# Changing an antibody Fv against a Bacillales transposase

The target is a Bacillales transposase, or possibly one domain of it: ISDAHSGLIKSIKSQFIDSSWQRCTFHFLKNIVEKFPKKNSKEARMLLKSIFQAPTYRHAVQLKDEFIAQYESNPKYVEAIKILDEGFEDASQFYRFPA

The starting Fv, numbered sequentially along each chain: VH: QVQLQESGPGLVKPSETLSLTCSVSGADVDGGNWIWIRQPAGKGLEWIGRFLLFGMRTYNPSLRSRVTMSVDTSKNQFSLKLTSVTAADTAVYYCARDNVRRKRGYFLDYWGQGTLVTVSS VL: DIQMTQSPATLSASVGDRVSITCRASQSEYYPVAWYQQKPGKAPKLLIYKASILASGVPSRFSGSGSGSEFTLTISSLQPDDFAIYYCQQKYILGSTFGQGTKVEIK

Predicted complex (target, then binder):
Amino acid sequence: ISDAHSGLIKSIKSQFIDSSWQRCTFHFLKNIVEKFPKKNSKEARMLLKSIFQAPTYRHAVQLKDEFIAQYESNPKYVEAIKILDEGFEDASQFYRFPA
Amino acid sequence: QVQLQESGPGLVKPSETLSLTCSVSGADVDGGNWIWIRQPAGKGLEWIGRFLLFGMRTYNPSLRSRVTMSVDTSKNQFSLKLTSVTAADTAVYYCARDNVRRKRGYFLDYWGQGTLVTVSS
Amino acid sequence: DIQMTQSPATLSASVGDRVSITCRASQSEYYPVAWYQQKPGKAPKLLIYKASILASGVPSRFSGSGSGSEFTLTISSLQPDDFAIYYCQQKYILGSTFGQGTKVEIK
Repeated sequence: ISDAHSGLIKSIKSQFIDSSWQRCTFHFLKNIVEKFPKKNSKEARMLLKSIFQAPTYRHAVQLKDEFIAQYESNPKYVEAIKILDEGFEDASQFYRFPA
Repeated sequence: QVQLQESGPGLVKPSETLSLTCSVSGADVDGGNWIWIRQPAGKGLEWIGRFLLFGMRTYNPSLRSRVTMSVDTSKNQFSLKLTSVTAADTAVYYCARDNVRRKRGYFLDYWGQGTLVTVSS
Repeated sequence: DIQMTQSPATLSASVGDRVSITCRASQSEYYPVAWYQQKPGKAPKLLIYKASILASGVPSRFSGSGSGSEFTLTISSLQPDDFAIYYCQQKYILGSTFGQGTKVEIK
């Protein structure tokens, strides 16, 4: 990617980071939560939300991996884990851009 | 080549505070999850607490009111304090790295050698 | 609180025997399980994680199985180096629980 493209990407991020990425992340998390069990999922909801509250991409990946490890063998969470695993990279793109 | 080493007093008087430090080499202390575990003589392993990323700490409910954990990034160390100790707190104390990675999935992949702490008058 | 109950507490066996150790969680939360080996005076060593995956450098005679609330560590042909104490652990983000341990000793 050229320096001109990098500058353009930076400019786009600065204009859309608070609205576009927040909406993308919100919808991603909502899709996952819709696949959680209706009862007794409060802890899973809290832990899921914490993934994108991480200060860096590296920390978000670690929290995501811990979440997957905790829930991936639970039949009630199989579909939620699939959505998280398959969509995490797209939903975490905002970490590529400085604030 | 991550290495962990426990240090602290081997003898603590009843009702006082047990203080231990774990020195970490081969990894940054702020880049991992860290756990304290103890083992009374001839008995099983008991987790004490886990230091998570972002300063979150979780503690064994049976010990929570007496346990404090902290990190010193300048010395690359993490520490344990257990207050109001009794003879029941006599044990070998271990520090360990508690990480999960997608490809490796390790739990406690590195352990210190352990240090005996005796609570006695 | 999740409790992990191991059985048997002690297992006497001979070199070459197939041995199995069972660990049962008090709740079927499906949290991941690890197995550790501990020799006298030494820190525990990781053998198995995610119930069935061998840690690096662990001999293939070790295997793990199970899901939900019941898990098994199996040694297919016991070797002299395998006489030790074995622990299961169920780990979750907000906590961890170890089993009581199983001592494997020479018959």

Every structure and effect described here is a computed prediction, not a measurement.

## Heavy L53→T and F54→S, light E29→N

Do small polar residues suit these positions? Heavy L53 rests on target H59 and Q62, heavy F54 covers target A54, P55, H59 and L63, and light E29 makes a backbone hydrogen bond to target N74.

The design ranks worse, and the starting sequence stays. Its placement is uncertain, but shrinking two hydrophobic side chains may cost useful packing.

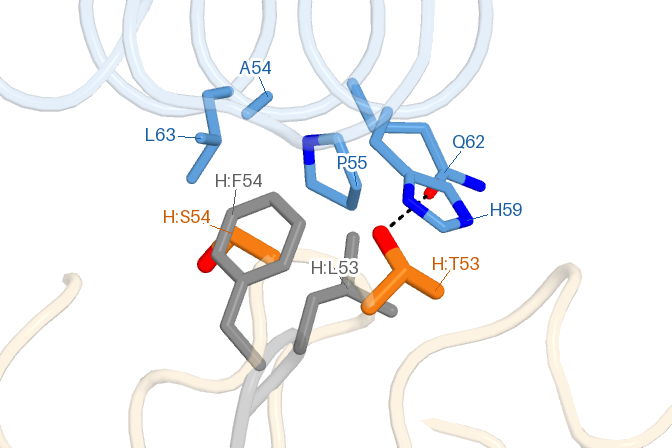
Heavy L53→T and F54→S, with old side chains gray, new ones orange, and target P55, H59, Q62 and L63 blue. Here and below, any dashes link polar atoms that lie close in one sampled model; a bond that most other predictions lack is treated as absent in the text.

## Heavy R101→G

Heavy R101 sits near target R58, another positive charge. What happens without its side chain?

Computed binding goes up, and this becomes the working design. Glycine only grazes target D65, so the gain probably comes from relieving repulsion.

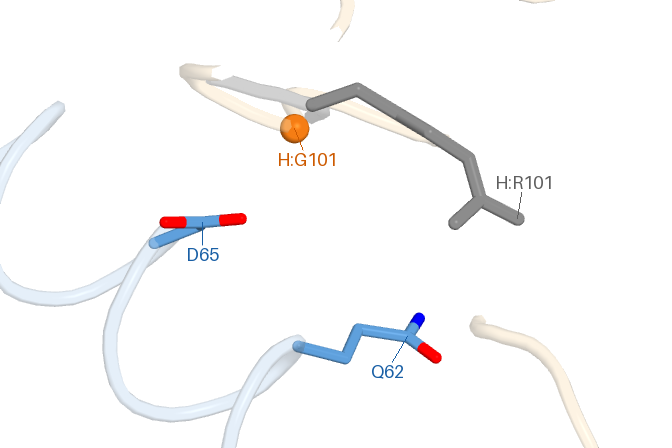
Heavy R101→G beside target Q62 and D65.

## Heavy L52→T and D98→I, light Y92→L

Heavy L52 brushes target E66, heavy D98 has no consistent target contact, and light Y92 lies against target Q70. How does replacing all three fare?

The modelled interaction gets much weaker, and the changes are dropped. No reliable bound arrangement emerges to show which is responsible.

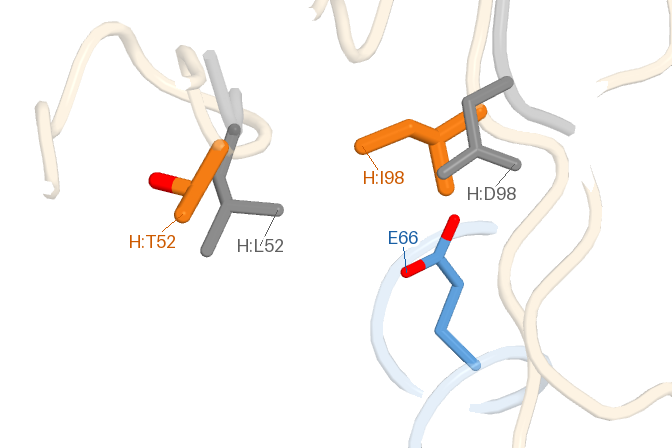
Heavy L52→T and D98→I near target E66, overlaid on the earlier pose.

## Light P32→L

Is there room for leucine where light P32 lightly touches target A69 and Q70?

Computed binding falls sharply, so proline stays. The new contacts are uncertain, but a bulky nonpolar branch may fit poorly against the end of this target helix.

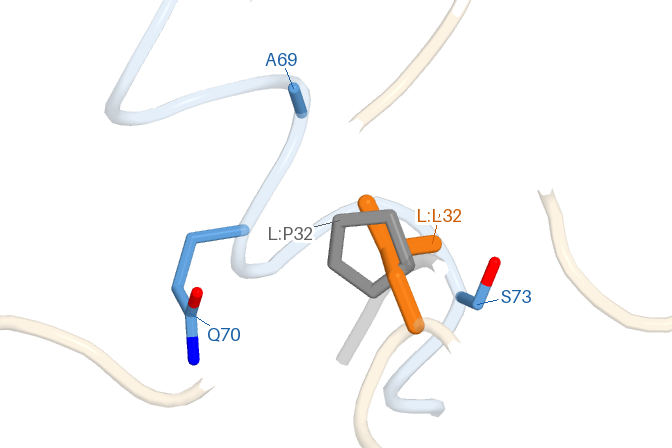
Light P32→L beside target A69, Q70 and S73.

## Heavy L52→T and G55→V, light P32→N

What about asparagine there, with two heavy-chain changes? Light P32 skims target A69 and Q70, heavy L52 grazes target E66, and heavy G55 has no regular target partner.

This design ranks far worse and is set aside. Without a dependable pose, contacts cannot explain why.

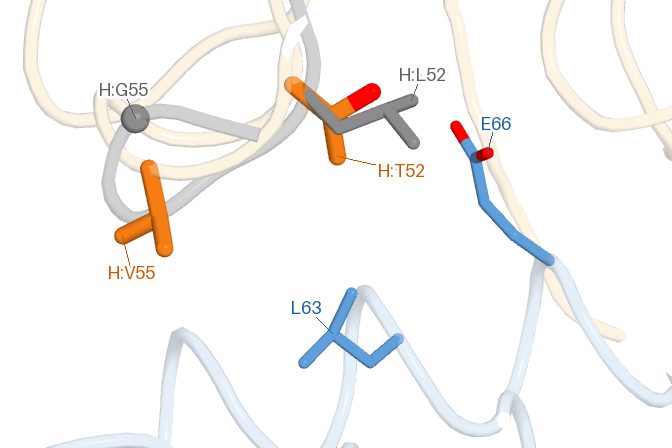
Heavy L52→T and G55→V near target L63 and E66, overlaid on the earlier pose.

## Heavy F54→S and D98→I, light Y31→Q

Heavy F54 covers the target patch around P55 and L63, light Y31 leans on target Q70, and heavy D98 makes no lasting contact. Can both rings give way to polar groups while the aspartate turns hydrophobic?

The combination is expected to reduce affinity greatly and is discarded. Its pose is unresolved, though lost aromatic packing is a plausible cause.

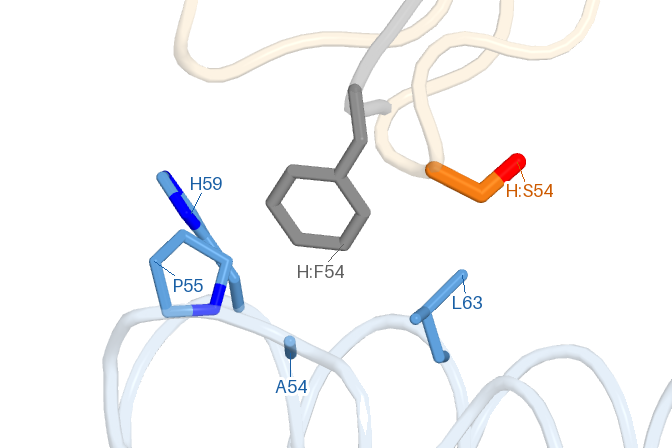
Heavy F54→S near target A54, P55, H59 and L63, overlaid on the earlier pose.

## Heavy G55→V and Y106→M, light K91→L

None of these three residues consistently touches the target. Does changing them matter?

The modelled interaction gets stronger, and all three changes enter the working design. Heavy M106 packs against target E66, A69 and Q70, heavy V55 just reaches target L63, and light L91 still lacks a steady contact. Heavy L52 takes over from heavy F54 on target L63, heavy F54 also leaves target A54, and heavy D98 nears the like-charged target E66. Flexible methionine may fit the helix well, but its contribution is not isolated.

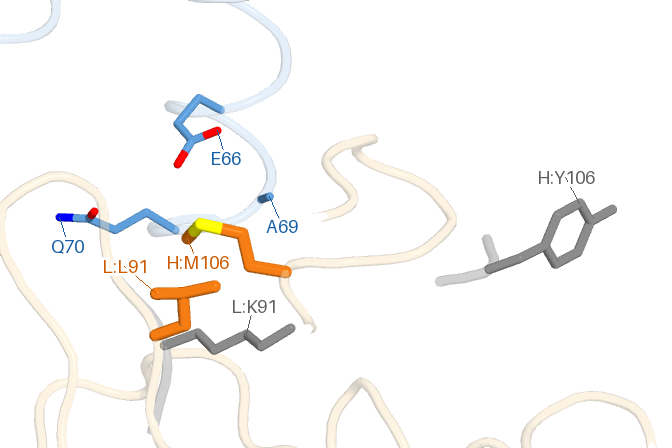
Heavy Y106→M and light K91→L with target E66, A69 and Q70, the old binder overlaid on the new pose.

## Light Y92→L

Does light Y92 need its ring to pack against target Q70?

Computed binding holds about level, and tyrosine stays. Leucine covers the same residue. Light Y31 and P32 gain packing on target Y71 and Q70 respectively, while heavy M106 loses target A69, so the shifts may cancel.

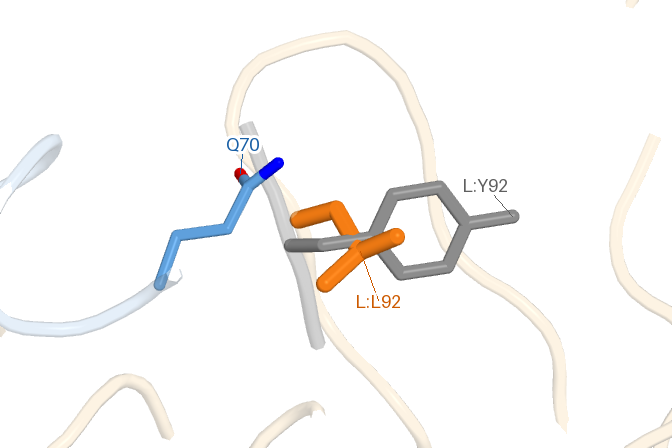
Light Y92→L beside target Q70.

## Heavy G101→V

Heavy G101 only skims target D65 and A69. What does valine do here?

The design ranks about the same, and glycine is kept. Valine finds no stable contact, supporting the idea that removing arginine's charge matters more than having glycine.

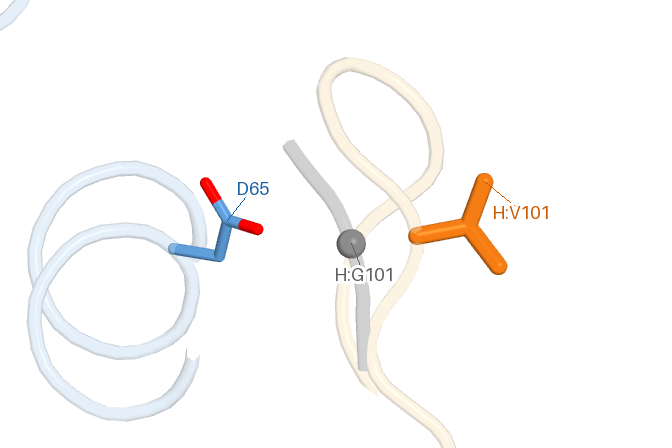
Heavy G101→V near target D65.

## Heavy N33→A and L52→T, light P32→N

Heavy N33 hydrogen-bonds to target E66, heavy L52 rests on target L63 and E66, and light P32 brushes target A69 and Q70. What comes of redistributing these polar groups?

Computed binding goes up, and all three changes carry forward. Heavy A33 grazes target E66, heavy T52 packs against it, and light N32 hydrogen-bonds to the backbone of target A69. Light E29 adds a hydrogen bond to target N74 and a salt bridge to target K76. Light Y30 leaves target S73, N74 and P75 and hydrogen-bonds to target E43.

This polar network may explain the gain. Heavy T52 and light N32 also appear in an earlier, much poorer design, so their value seems to depend on their surroundings.

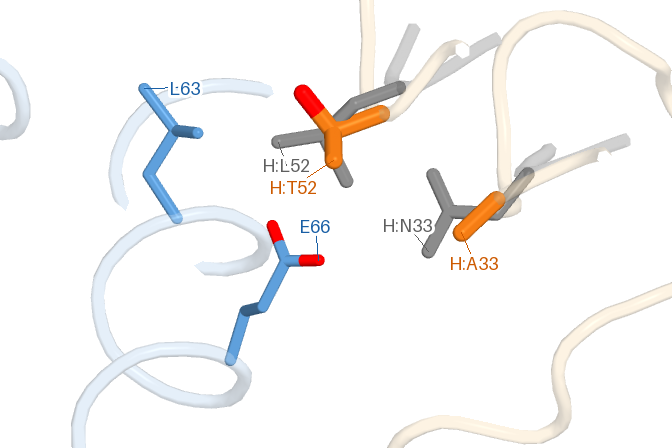
Heavy N33→A and L52→T beside target L63 and E66.

## Light Y92→L, revisited

Light Y92 now only brushes target Q70. How does leucine fare in this setting?

The modelled interaction gets weaker, so tyrosine remains. Leucine packs against target Q70 and heavy V55 gains target H59, but light E29 loses a hydrogen bond to target N74, and light Y30 its packing on target E43. Those losses may outweigh the gains.

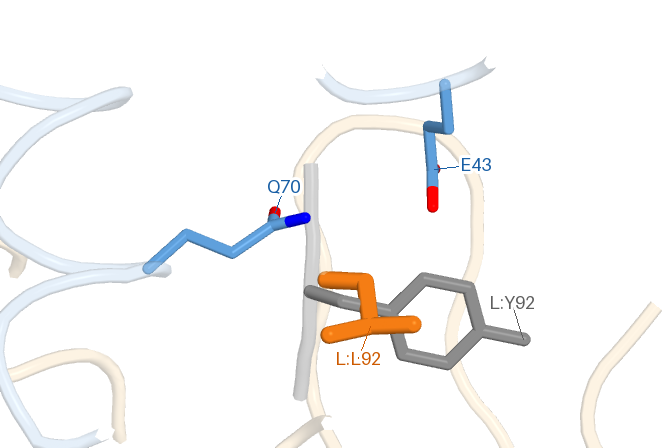
Light Y92→L with target E43 and Q70.

## Heavy R57→I, light Y31→L and Y92→L

Heavy R57 has no regular target partner, light Y31 now lies along target S73, N74 and P75, and light Y92 grazes target Q70. What if all three become aliphatic?

Expected affinity hardly moves, and the working design stands. The pose shifts: light L31 has no steady contact, nor does heavy I57, and light E29 loses its bonds to target N74 and K76. In possible compensation, light L92 packs against target Q70, heavy V55 meets target A54, and heavy T52 gains target L63 and a hydrogen bond to target E66.

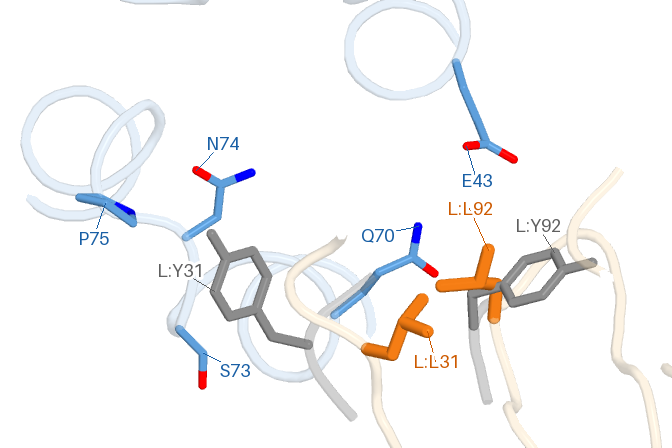
Light Y31→L and Y92→L with target E43, Q70, S73, N74 and P75.

## Heavy T52→K and R102→V, light I93→H

Heavy T52 rests on target E66, while heavy R102 lies against target I68 and pairs with target D85. Light I93 nestles among target L47, E66 and Q70, with a backbone hydrogen bond to the last. Can these sites take different chemistry?

Computed binding drops steeply, and nothing is kept. The pose is uncertain, but losing the arginine's salt bridge and the isoleucine's fit could both contribute.

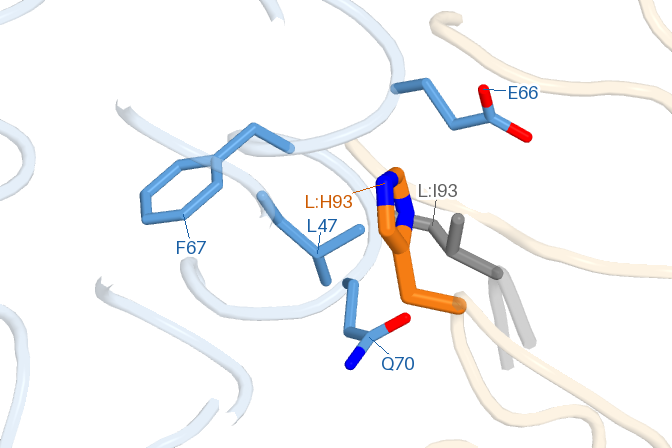
Light I93→H near target L47, E66, F67 and Q70, overlaid on the earlier pose.

## Heavy R50→F and L53→R, light I93→P

Heavy R50 forms a salt bridge with target E66, heavy L53 leans on target H59, and light I93 contacts target L47, E66 and Q70. What follows from moving the charge and adding proline?

The design ranks far worse and is dropped. No trustworthy pose emerges, though phenylalanine cannot form a salt bridge and proline may disturb the backbone bond to target Q70.

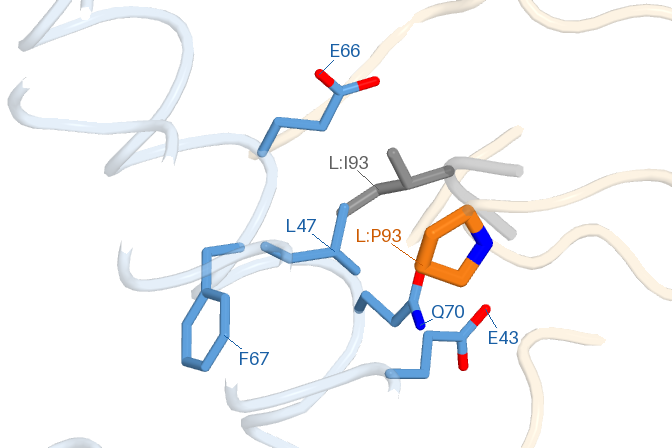
Light I93→P near target L47, E66 and Q70, overlaid on the earlier pose.

## Heavy K103→G

Heavy K103 hydrogen-bonds to target E72 through its backbone. Does the side chain count?

The modelled interaction is essentially unchanged, and lysine stays. Glycine makes the same bond, which probably explains the tolerance.

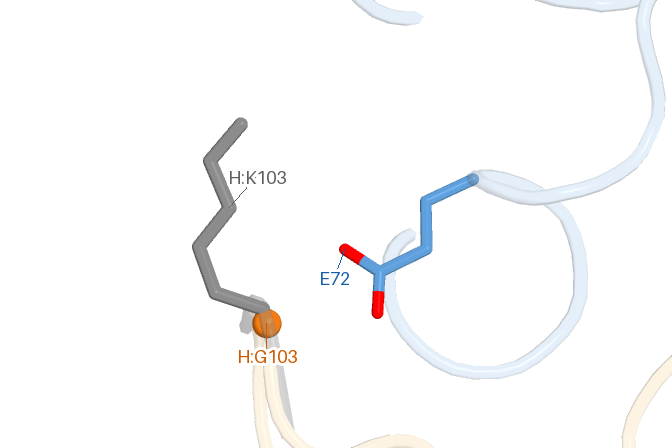
Heavy K103→G beside target E72.

## Light E29→I, Y30→G and Y92→W

Light E29 bonds to target N74 and K76, light Y30 engages target E43 and Q70, and light Y92 skims target Q70. How do less polar replacements compare?

They are expected to reduce affinity substantially and are left out. Light W92 packs against target Q70, but light I29 and G30 merely graze target S73. Light Y31 trades target N74 and P75 for E72, and light N32 gains a hydrogen bond to the backbone of target Q70. The lost polar bonds probably outweigh these additions.

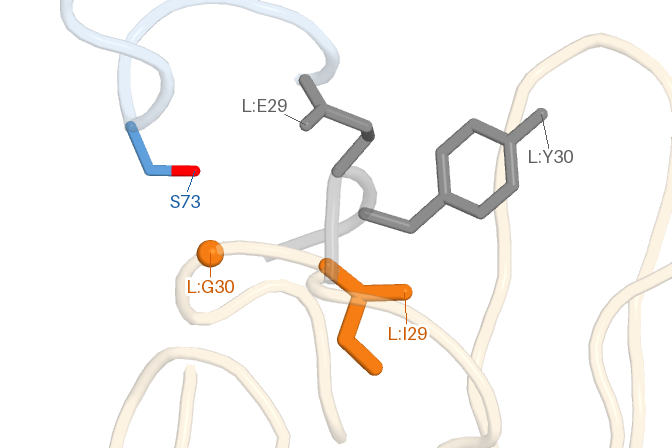
Light E29→I and Y30→G near target S73, the old binder overlaid on the new pose.

## What the predictions favor

The best design carries heavy N33→A, L52→T, G55→V, R101→G and Y106→M, plus light P32→N and K91→L. It ranks far better than the start, with moderate confidence in its predicted interface.

Its sequence: VH: QVQLQESGPGLVKPSETLSLTCSVSGADVDGGAWIWIRQPAGKGLEWIGRFTLFVMRTYNPSLRSRVTMSVDTSKNQFSLKLTSVTAADTAVYYCARDNVGRKRGMFLDYWGQGTLVTVSS VL: DIQMTQSPATLSASVGDRVSITCRASQSEYYNVAWYQQKPGKAPKLLIYKASILASGVPSRFSGSGSGSEFTLTISSLQPDDFAIYYCQQLYILGSTFGQGTKVEIK

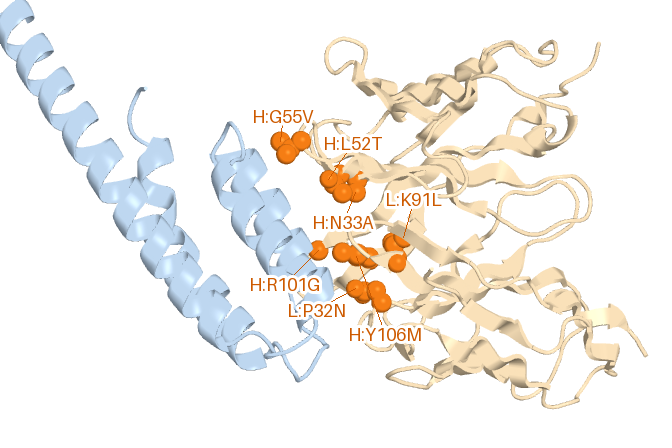
The final complex, with the target pale blue, the binder pale orange and changed side chains as orange spheres.

The predictions favor complementary charges: heavy R50, heavy R102 and light K50 opposite target E66, D85 and E72, and heavy D30 and light E29 opposite target R58 and K76. They also favor hydrophobic packing along the helices, with heavy L53 on target H59, heavy M106 on target A69 and Q70, and light I93 among target L47, E66 and Q70. In the first light-chain loop, the preferred pattern is hydrogen-bonding side chains at 29, 30 and 32. Much of this rests on contacts and grouped changes, so individual contributions remain uncertain.

Heavy 101 does equally well with uncharged glycine or valine, and heavy 103 seems to need only its backbone. The predictions argue against arginine at heavy 101, leucine at light 32, and combinations that strip away salt bridges or the packing of light I93.